# Design review: a minibinder for a hemerythrin domain protein

The target was a hemerythrin domain-containing protein from Paracoccaceae, and the sequence used may cover only one domain of it.

Target sequence: MQLDLAKRTGLPDALRVLVEAYPRETWEAHPNFDQLTQFWLDRHLMFRQMLAALTGGTEDFLDGQIDARDYAQEIGRMGQAMLQELHSHHSIEDAHYFPVLARQDARLDRGFEMLDRDHHALGEAMQSFADCANTLLPALAKDGRREAGAMGTELVRFHRFLDRHLQDEEELVVPVLLKYAPPEFRR

Starting binder: MNLKEAKTKEEWIKAFEEYSKELDEKIEEGIEEGLSKKEILNKVIAIFSILELIIFILLQKFK

The predicted pose of the binder on its target:
Amino acid sequence: MQLDLAKRTGLPDALRVLVEAYPRETWEAHPNFDQLTQFWLDRHLMFRQMLAALTGGTEDFLDGQIDARDYAQEIGRMGQAMLQELHSHHSIEDAHYFPVLARQDARLDRGFEMLDRDHHALGEAMQSFADCANTLLPALAKDGRREAGAMGTELVRFHRFLDRHLQDEEELVVPVLLKYAPPEFRR
Amino acid sequence: MNLKEAKTKEEWIKAFEEYSKELDEKIEEGIEEGLSKKEILNKVIAIFSILELIIFILLQKFK
């Protein structure tokens, strides 16, 4: 069973017991699918969209579609927002969501351990992105094309890590919310 | 809604519902105006942050 974020291509079969009973297409119609669940999923979509915007901005700069000033403003503003919001999201999950969810079905214990490891790997990826941005931003005062190329490579890797993690996290978490409706999350 | 005025669990839940509605409206307005996904995202980031703060308060203060 492959649990490593860098090598994983999907939620491992041993961890799919609940998502097979509650496939994605059935989530929104389920009686226990509530505003918290919807918000949590919308938050994940937002992070994917933030990364897509940063990647698109880097490509636009390298293709000459935006100048260095506009690119620097976009990377600085959107990059900082992404790091702040993603860190906050993971902190709330680690402190308040995952401890409750991990107790609901012992068959998923290794799944929630996997998600904890994912958050550590993403924390390292977030730091690597921040380091890359801190090199890029001063470089844009001169040329910055080499550093923007490095940022593009960094964003591809980060997007793959984030998207893999978010897809597997959703398939572990949402079925638990639907099946068990833990009272800690009820309005 | 003024978040500093919310005191009870029900008031915080109402704040969540109000900001959730505002989020949906801003997204729909952006789509109707023809804004790009990046432009819509820029308009709603703060609302997402407010919603997550409300959830944090609900989970922390009203266990």

The starting design was a 63-residue minibinder with two helices, and it had no reliably predicted position on the target. All structures and outcomes here were computed, not measured. Each variant was compared with its parent, the best design up to that point. Mutations always refer to the binder.

## The binder's helical faces

The first variant combined I13D in helix 1 with I55W in helix 2. Neither isoleucine had an assignable partner on the target. Per the model, binding moved downward relative to the parent, and the placement stayed uncertain. The loss could not be traced to either the new charge or the added bulk.

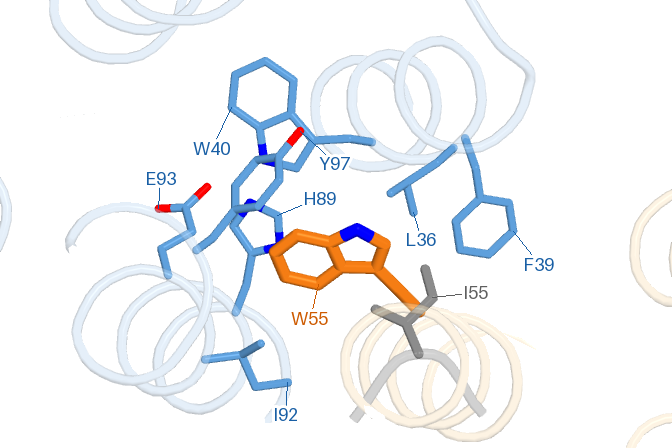
I55W with target L36, F39, W40, H89, I92 and Y97 nearby; in the close-ups, the old side chain is gray, the new one orange and target residues blue. Each close-up shows one of several predicted models, with close polar atoms joined by dashes; some don't hold up in repeat predictions, and the text doesn't count them.

F48Y added a hydroxyl to a helix 2 phenylalanine whose contacts were likewise unknown. Predicted binding held about level, and the parent was kept. The binder still had no settled position, though the result suggested that the two aromatic rings were roughly interchangeable here.

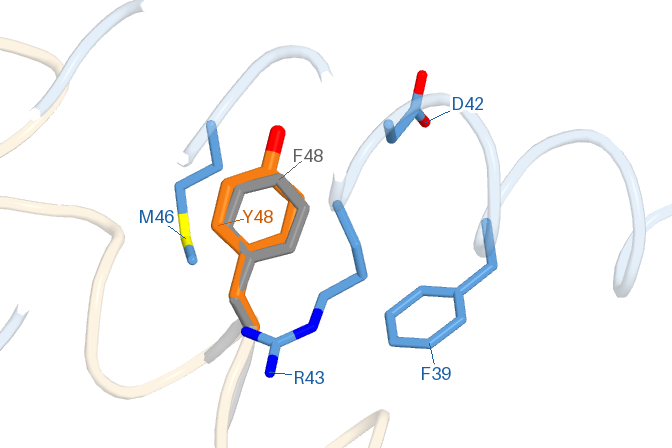
F48Y beside target F39, D42, R43 and M46.

F48Q replaced the same ring with a flexible, neutral amide. The modelled hold on the target was looser, and the mutation was dropped. With neither design reliably placed, no contact could explain the difference.

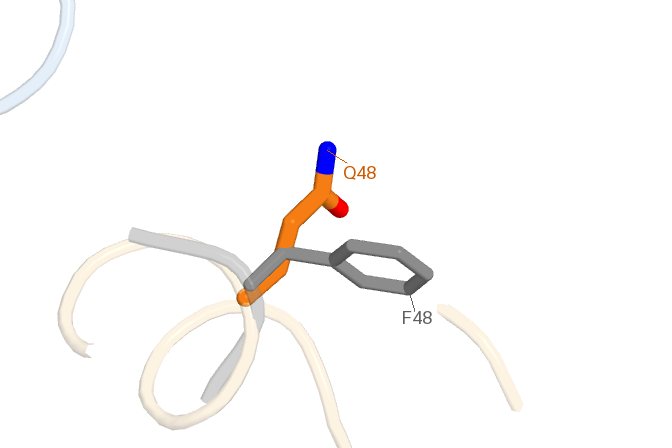
F48Q, with the old binder laid onto the new pose and no target residue close enough to be drawn.

## The early turns of helix 2

N42Y put an aromatic ring in place of a small polar residue with no established partner. The prediction was enhanced binding, and this variant became the parent. The binder now had a credible placement, with Y42 against target R77 and M78. A tyrosine ring can lie along both arginine and methionine side chains, which may have supplied an anchor.

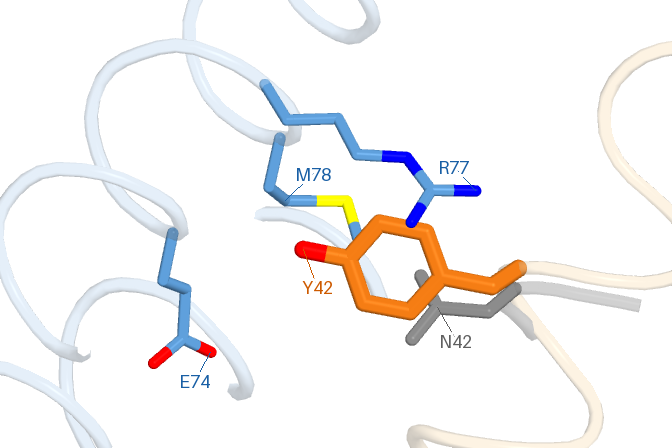
N42Y near target E74, R77 and M78.

K38E reversed the charge of a lysine that lay against target A53 and formed a salt bridge with target E74. In the model it disfavored complex formation, so K38 stayed. The placement became uncertain again, plausibly because two like charges had replaced an attractive pair.

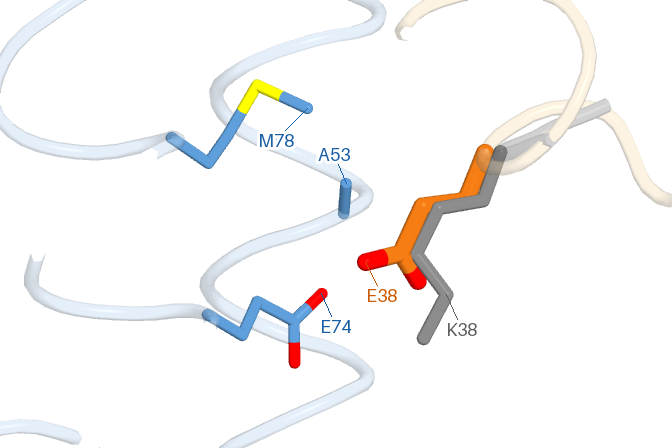
K38E with target A53, E74 and M78.

## The C-terminal end of helix 2

Q60S shortened a glutamine that hydrogen-bonded to target H96. With it, the modelled binder appeared to bind more tightly, and the mutation was carried forward. S60 only grazed that histidine, while binder L41 gained contact with target M46 farther along the interface. The hydrogen bond seemed dispensable, and the smaller residue may have let the helix settle differently.

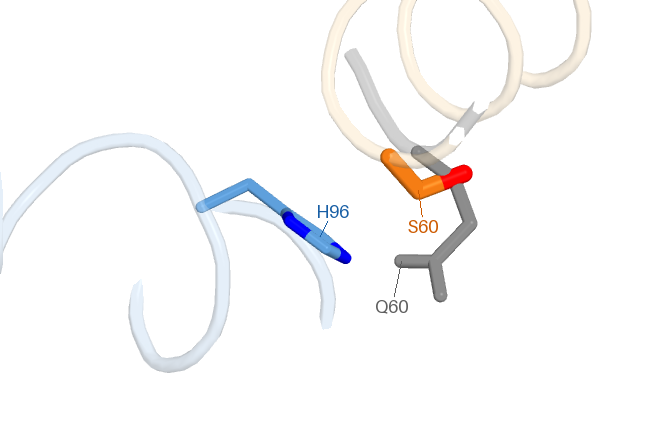
Q60S next to target H96.

L59N/S60T changed that serine together with its neighbor, a leucine resting against target H96, Y97 and F185. Computed binding fell sharply, and the pair was discarded. No dependable placement remained. A polar asparagine would be a poor match for that aromatic cluster, but the branched threonine could also have contributed.

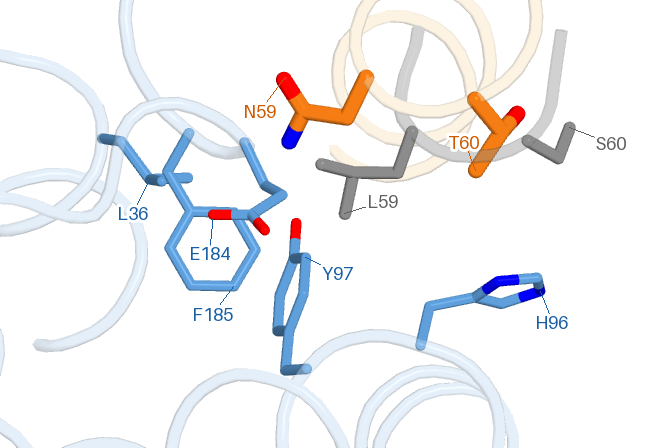
L59N/S60T with target L36, H96, Y97, E184 and F185.

F56S removed a ring that contacted target I92 and H96. The predicted consequence was improved binding, and this became the new parent. S56 kept only the contact with target I92. The contacts alone did not explain the gain, although it fitted the idea, also suggested by Q60S, that less bulk suited these positions near target H96.

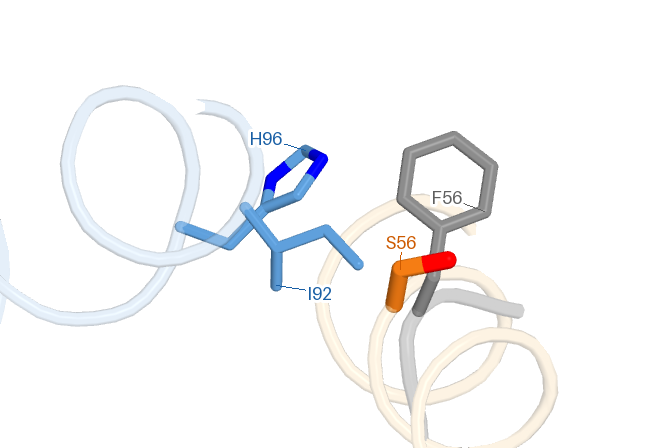
F56S beside target I92 and H96.

## The center of the interface and helix 1

I13Y/F48E altered both helices. Binder I13 had touched target R187, while F48 had lain against target F39, D42, R43 and M46. The predicted grip was tighter, and both mutations were retained.

Y13 reached target L36 as well as R187, and E48 kept contact with target F39 and M46. Elsewhere in helix 1, K9 gained a hydrogen bond to the backbone of target R186, E10 a salt bridge with target R187, and F16 a contact with target L36. Fuller engagement of helix 1 was a plausible explanation, but neither mutation was tested alone.

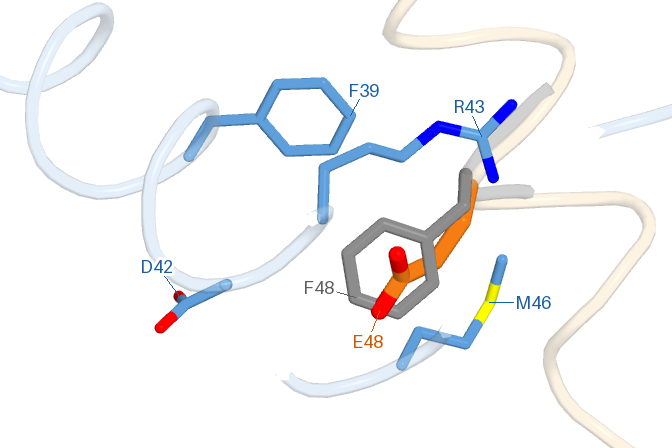
F48E with target F39, D42, R43 and M46.

E52R reversed the charge of a central glutamate in helix 2. That residue had formed a salt bridge with target R43 and a hydrogen bond with target H89, and had also touched target F39 and I92. The model called for greatly reduced binding, and the variant was rejected. It could no longer be placed reliably, probably because a longer, positive side chain now faced the target's arginine.

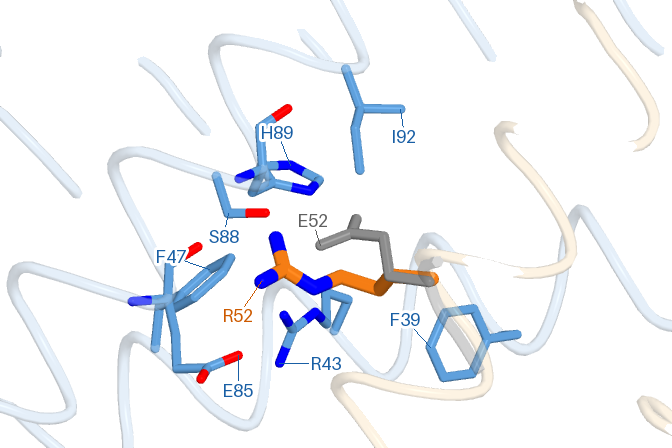
E52R laid onto the earlier design's pose, with target F39, R43, E85, H89 and I92 among the residues drawn.

Y13D/I45R introduced charges on both helices. Y13 had contacted target L36 and R187, and I45 had sat against target M50, M78 and E85. The pair was predicted to strongly disfavor complex formation and was not kept. The placement became unreliable. Losing the ring and pushing a charge toward the methionines were both plausible costs, and this variant could not separate them.

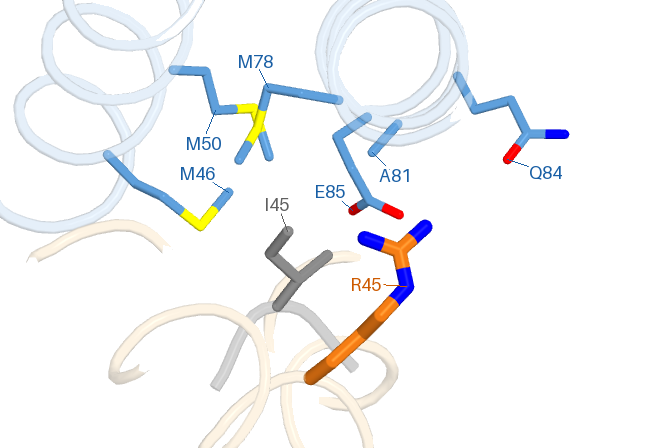
I45R laid onto the earlier design's pose, near target M46, M50, M78, A81, Q84 and E85.

## Side chains facing target R77, R43 and F39

Y42R exchanged the tyrosine lying against target R77 and M78 for arginine. The binder appeared to bind far less tightly in the model, so Y42 stayed. Its position on the target was again unresolved. Arginine likely gave up the ring's packing while bringing positive charge close to target R77. Of the three residues tried here, only the aromatic one supported a credible complex.

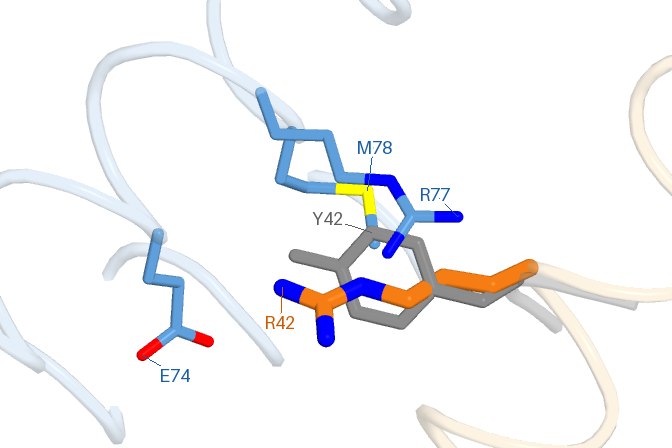
Y42R laid onto the earlier design's pose, beside target E74, R77 and M78.

F16L/E52D trimmed two side chains. F16 had touched target Q35, L36 and F39, while E52 had made its polar links to target R43 and H89. Predicted binding dropped steeply, and the parent stood. No trustworthy placement was found. Aspartate kept the charge but may have lacked the reach, and leucine may have covered less of the hydrophobic patch. Either could have driven the loss.

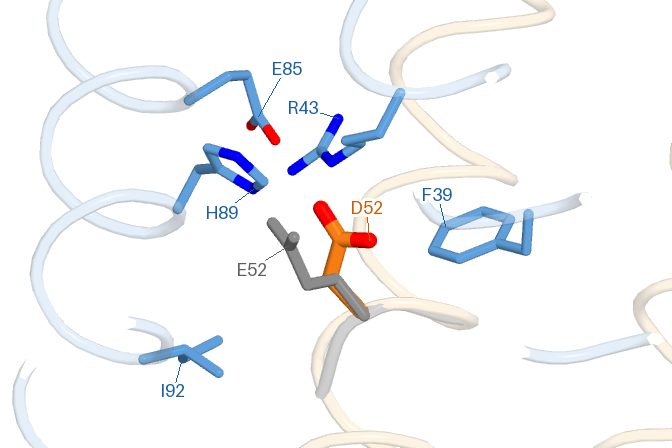
E52D laid onto the earlier design's pose, with target F39, R43, E85, H89 and I92.

E52N put a shorter, neutral amide in place of the same glutamate linking target R43 and H89. Computed binding worsened, and E52 was kept. N52 hydrogen-bonded to target R43 and S88, but the salt bridge and the contacts with target F39, H89 and I92 were gone. Binder Y13, I45 and E48 also lost touch with target L36, E85 and F39, respectively. Together, the variants at position 52 suggested that charge, and perhaps length, mattered.

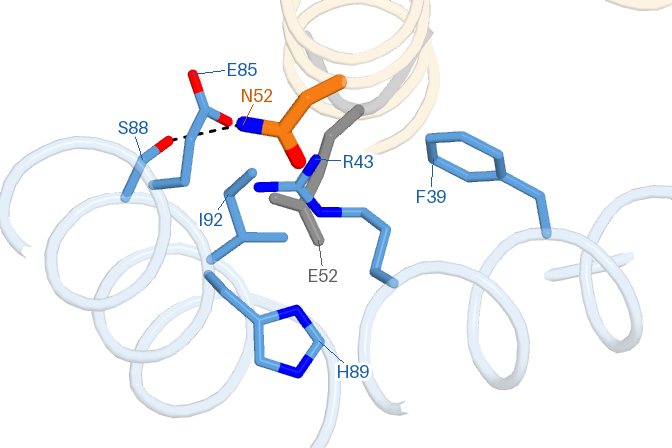
E52N among target F39, R43, E85, S88, H89 and I92.

A15L/I55V enlarged a helix 1 alanine that had no persistent target contact and shortened an isoleucine touching target L36, F39 and Y97. The modelled hold was tighter, and both mutations were adopted. L15 still had no steady partner, and V55 kept target F39 and Y97. Binder K9 gained contact with target R187, while I45 lost target M78 and E48 lost target F39. These shifts did not clearly explain the gain or show which mutation produced it.

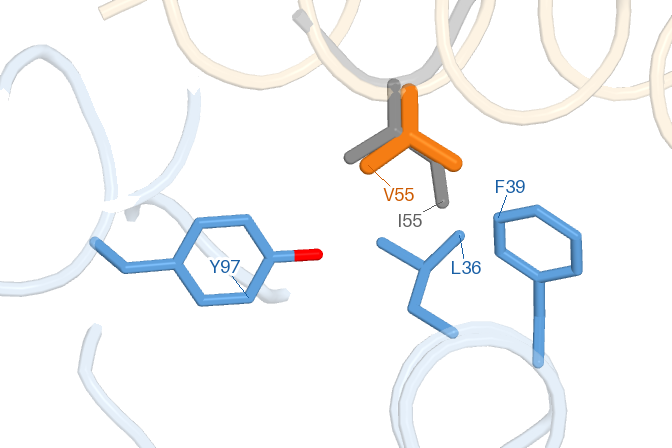
I55V with target L36, F39 and Y97.

## The resulting complex

The best design overall carried I13Y/A15L/N42Y/F48E/I55V/F56S/Q60S. It was predicted to bind far better than the starting design, with a confidently modelled interface.

Final binder: MNLKEAKTKEEWYKLFEEYSKELDEKIEEGIEEGLSKKEILYKVIAIESILELIVSILLSKFK

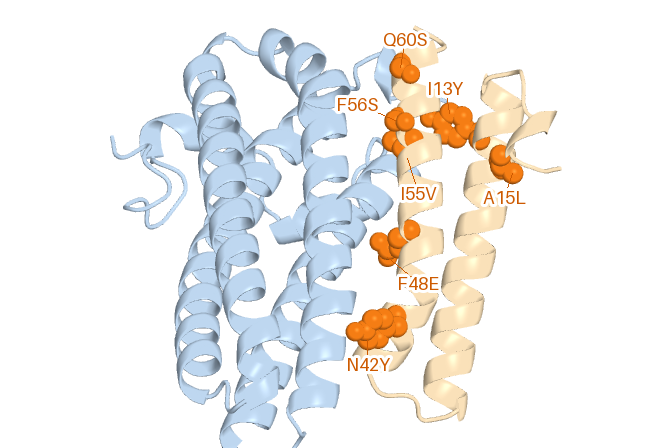
The whole final complex, with the target pale blue, the binder pale orange and side chains that differ from the start as orange spheres.

## What the target wants from a binder

The predictions favored a helix 2 with well-matched side chains along its length. The clearest preferences were an aromatic ring at position 42 against target R77 and M78, a positive residue at 38 facing target E74, and glutamate at 52 linking target R43 and H89. In the final model, binder E48 also formed a salt bridge with target R43.

Hydrophobic packing accompanied these anchors, though its individual contributions were not isolated. Binder L41 and I45 met the target's methionine-rich patch, L51 and V55 met target F39, and L59 met target H96, Y97 and F185. Small serines were favored over the original residues at 56 and 60.

On helix 1, the favored design placed aromatic Y13 and F16 against target L36. Acidic E10 and E17 paired with target R187, and K9 reached the backbone of target R186.

The predictions argued against an acid at 38, arginine at 42 or 52, and asparagine at 52. They also disfavored combinations that put charged or polar residues at 13, 45 or 59, or that shortened 16 and 52 together.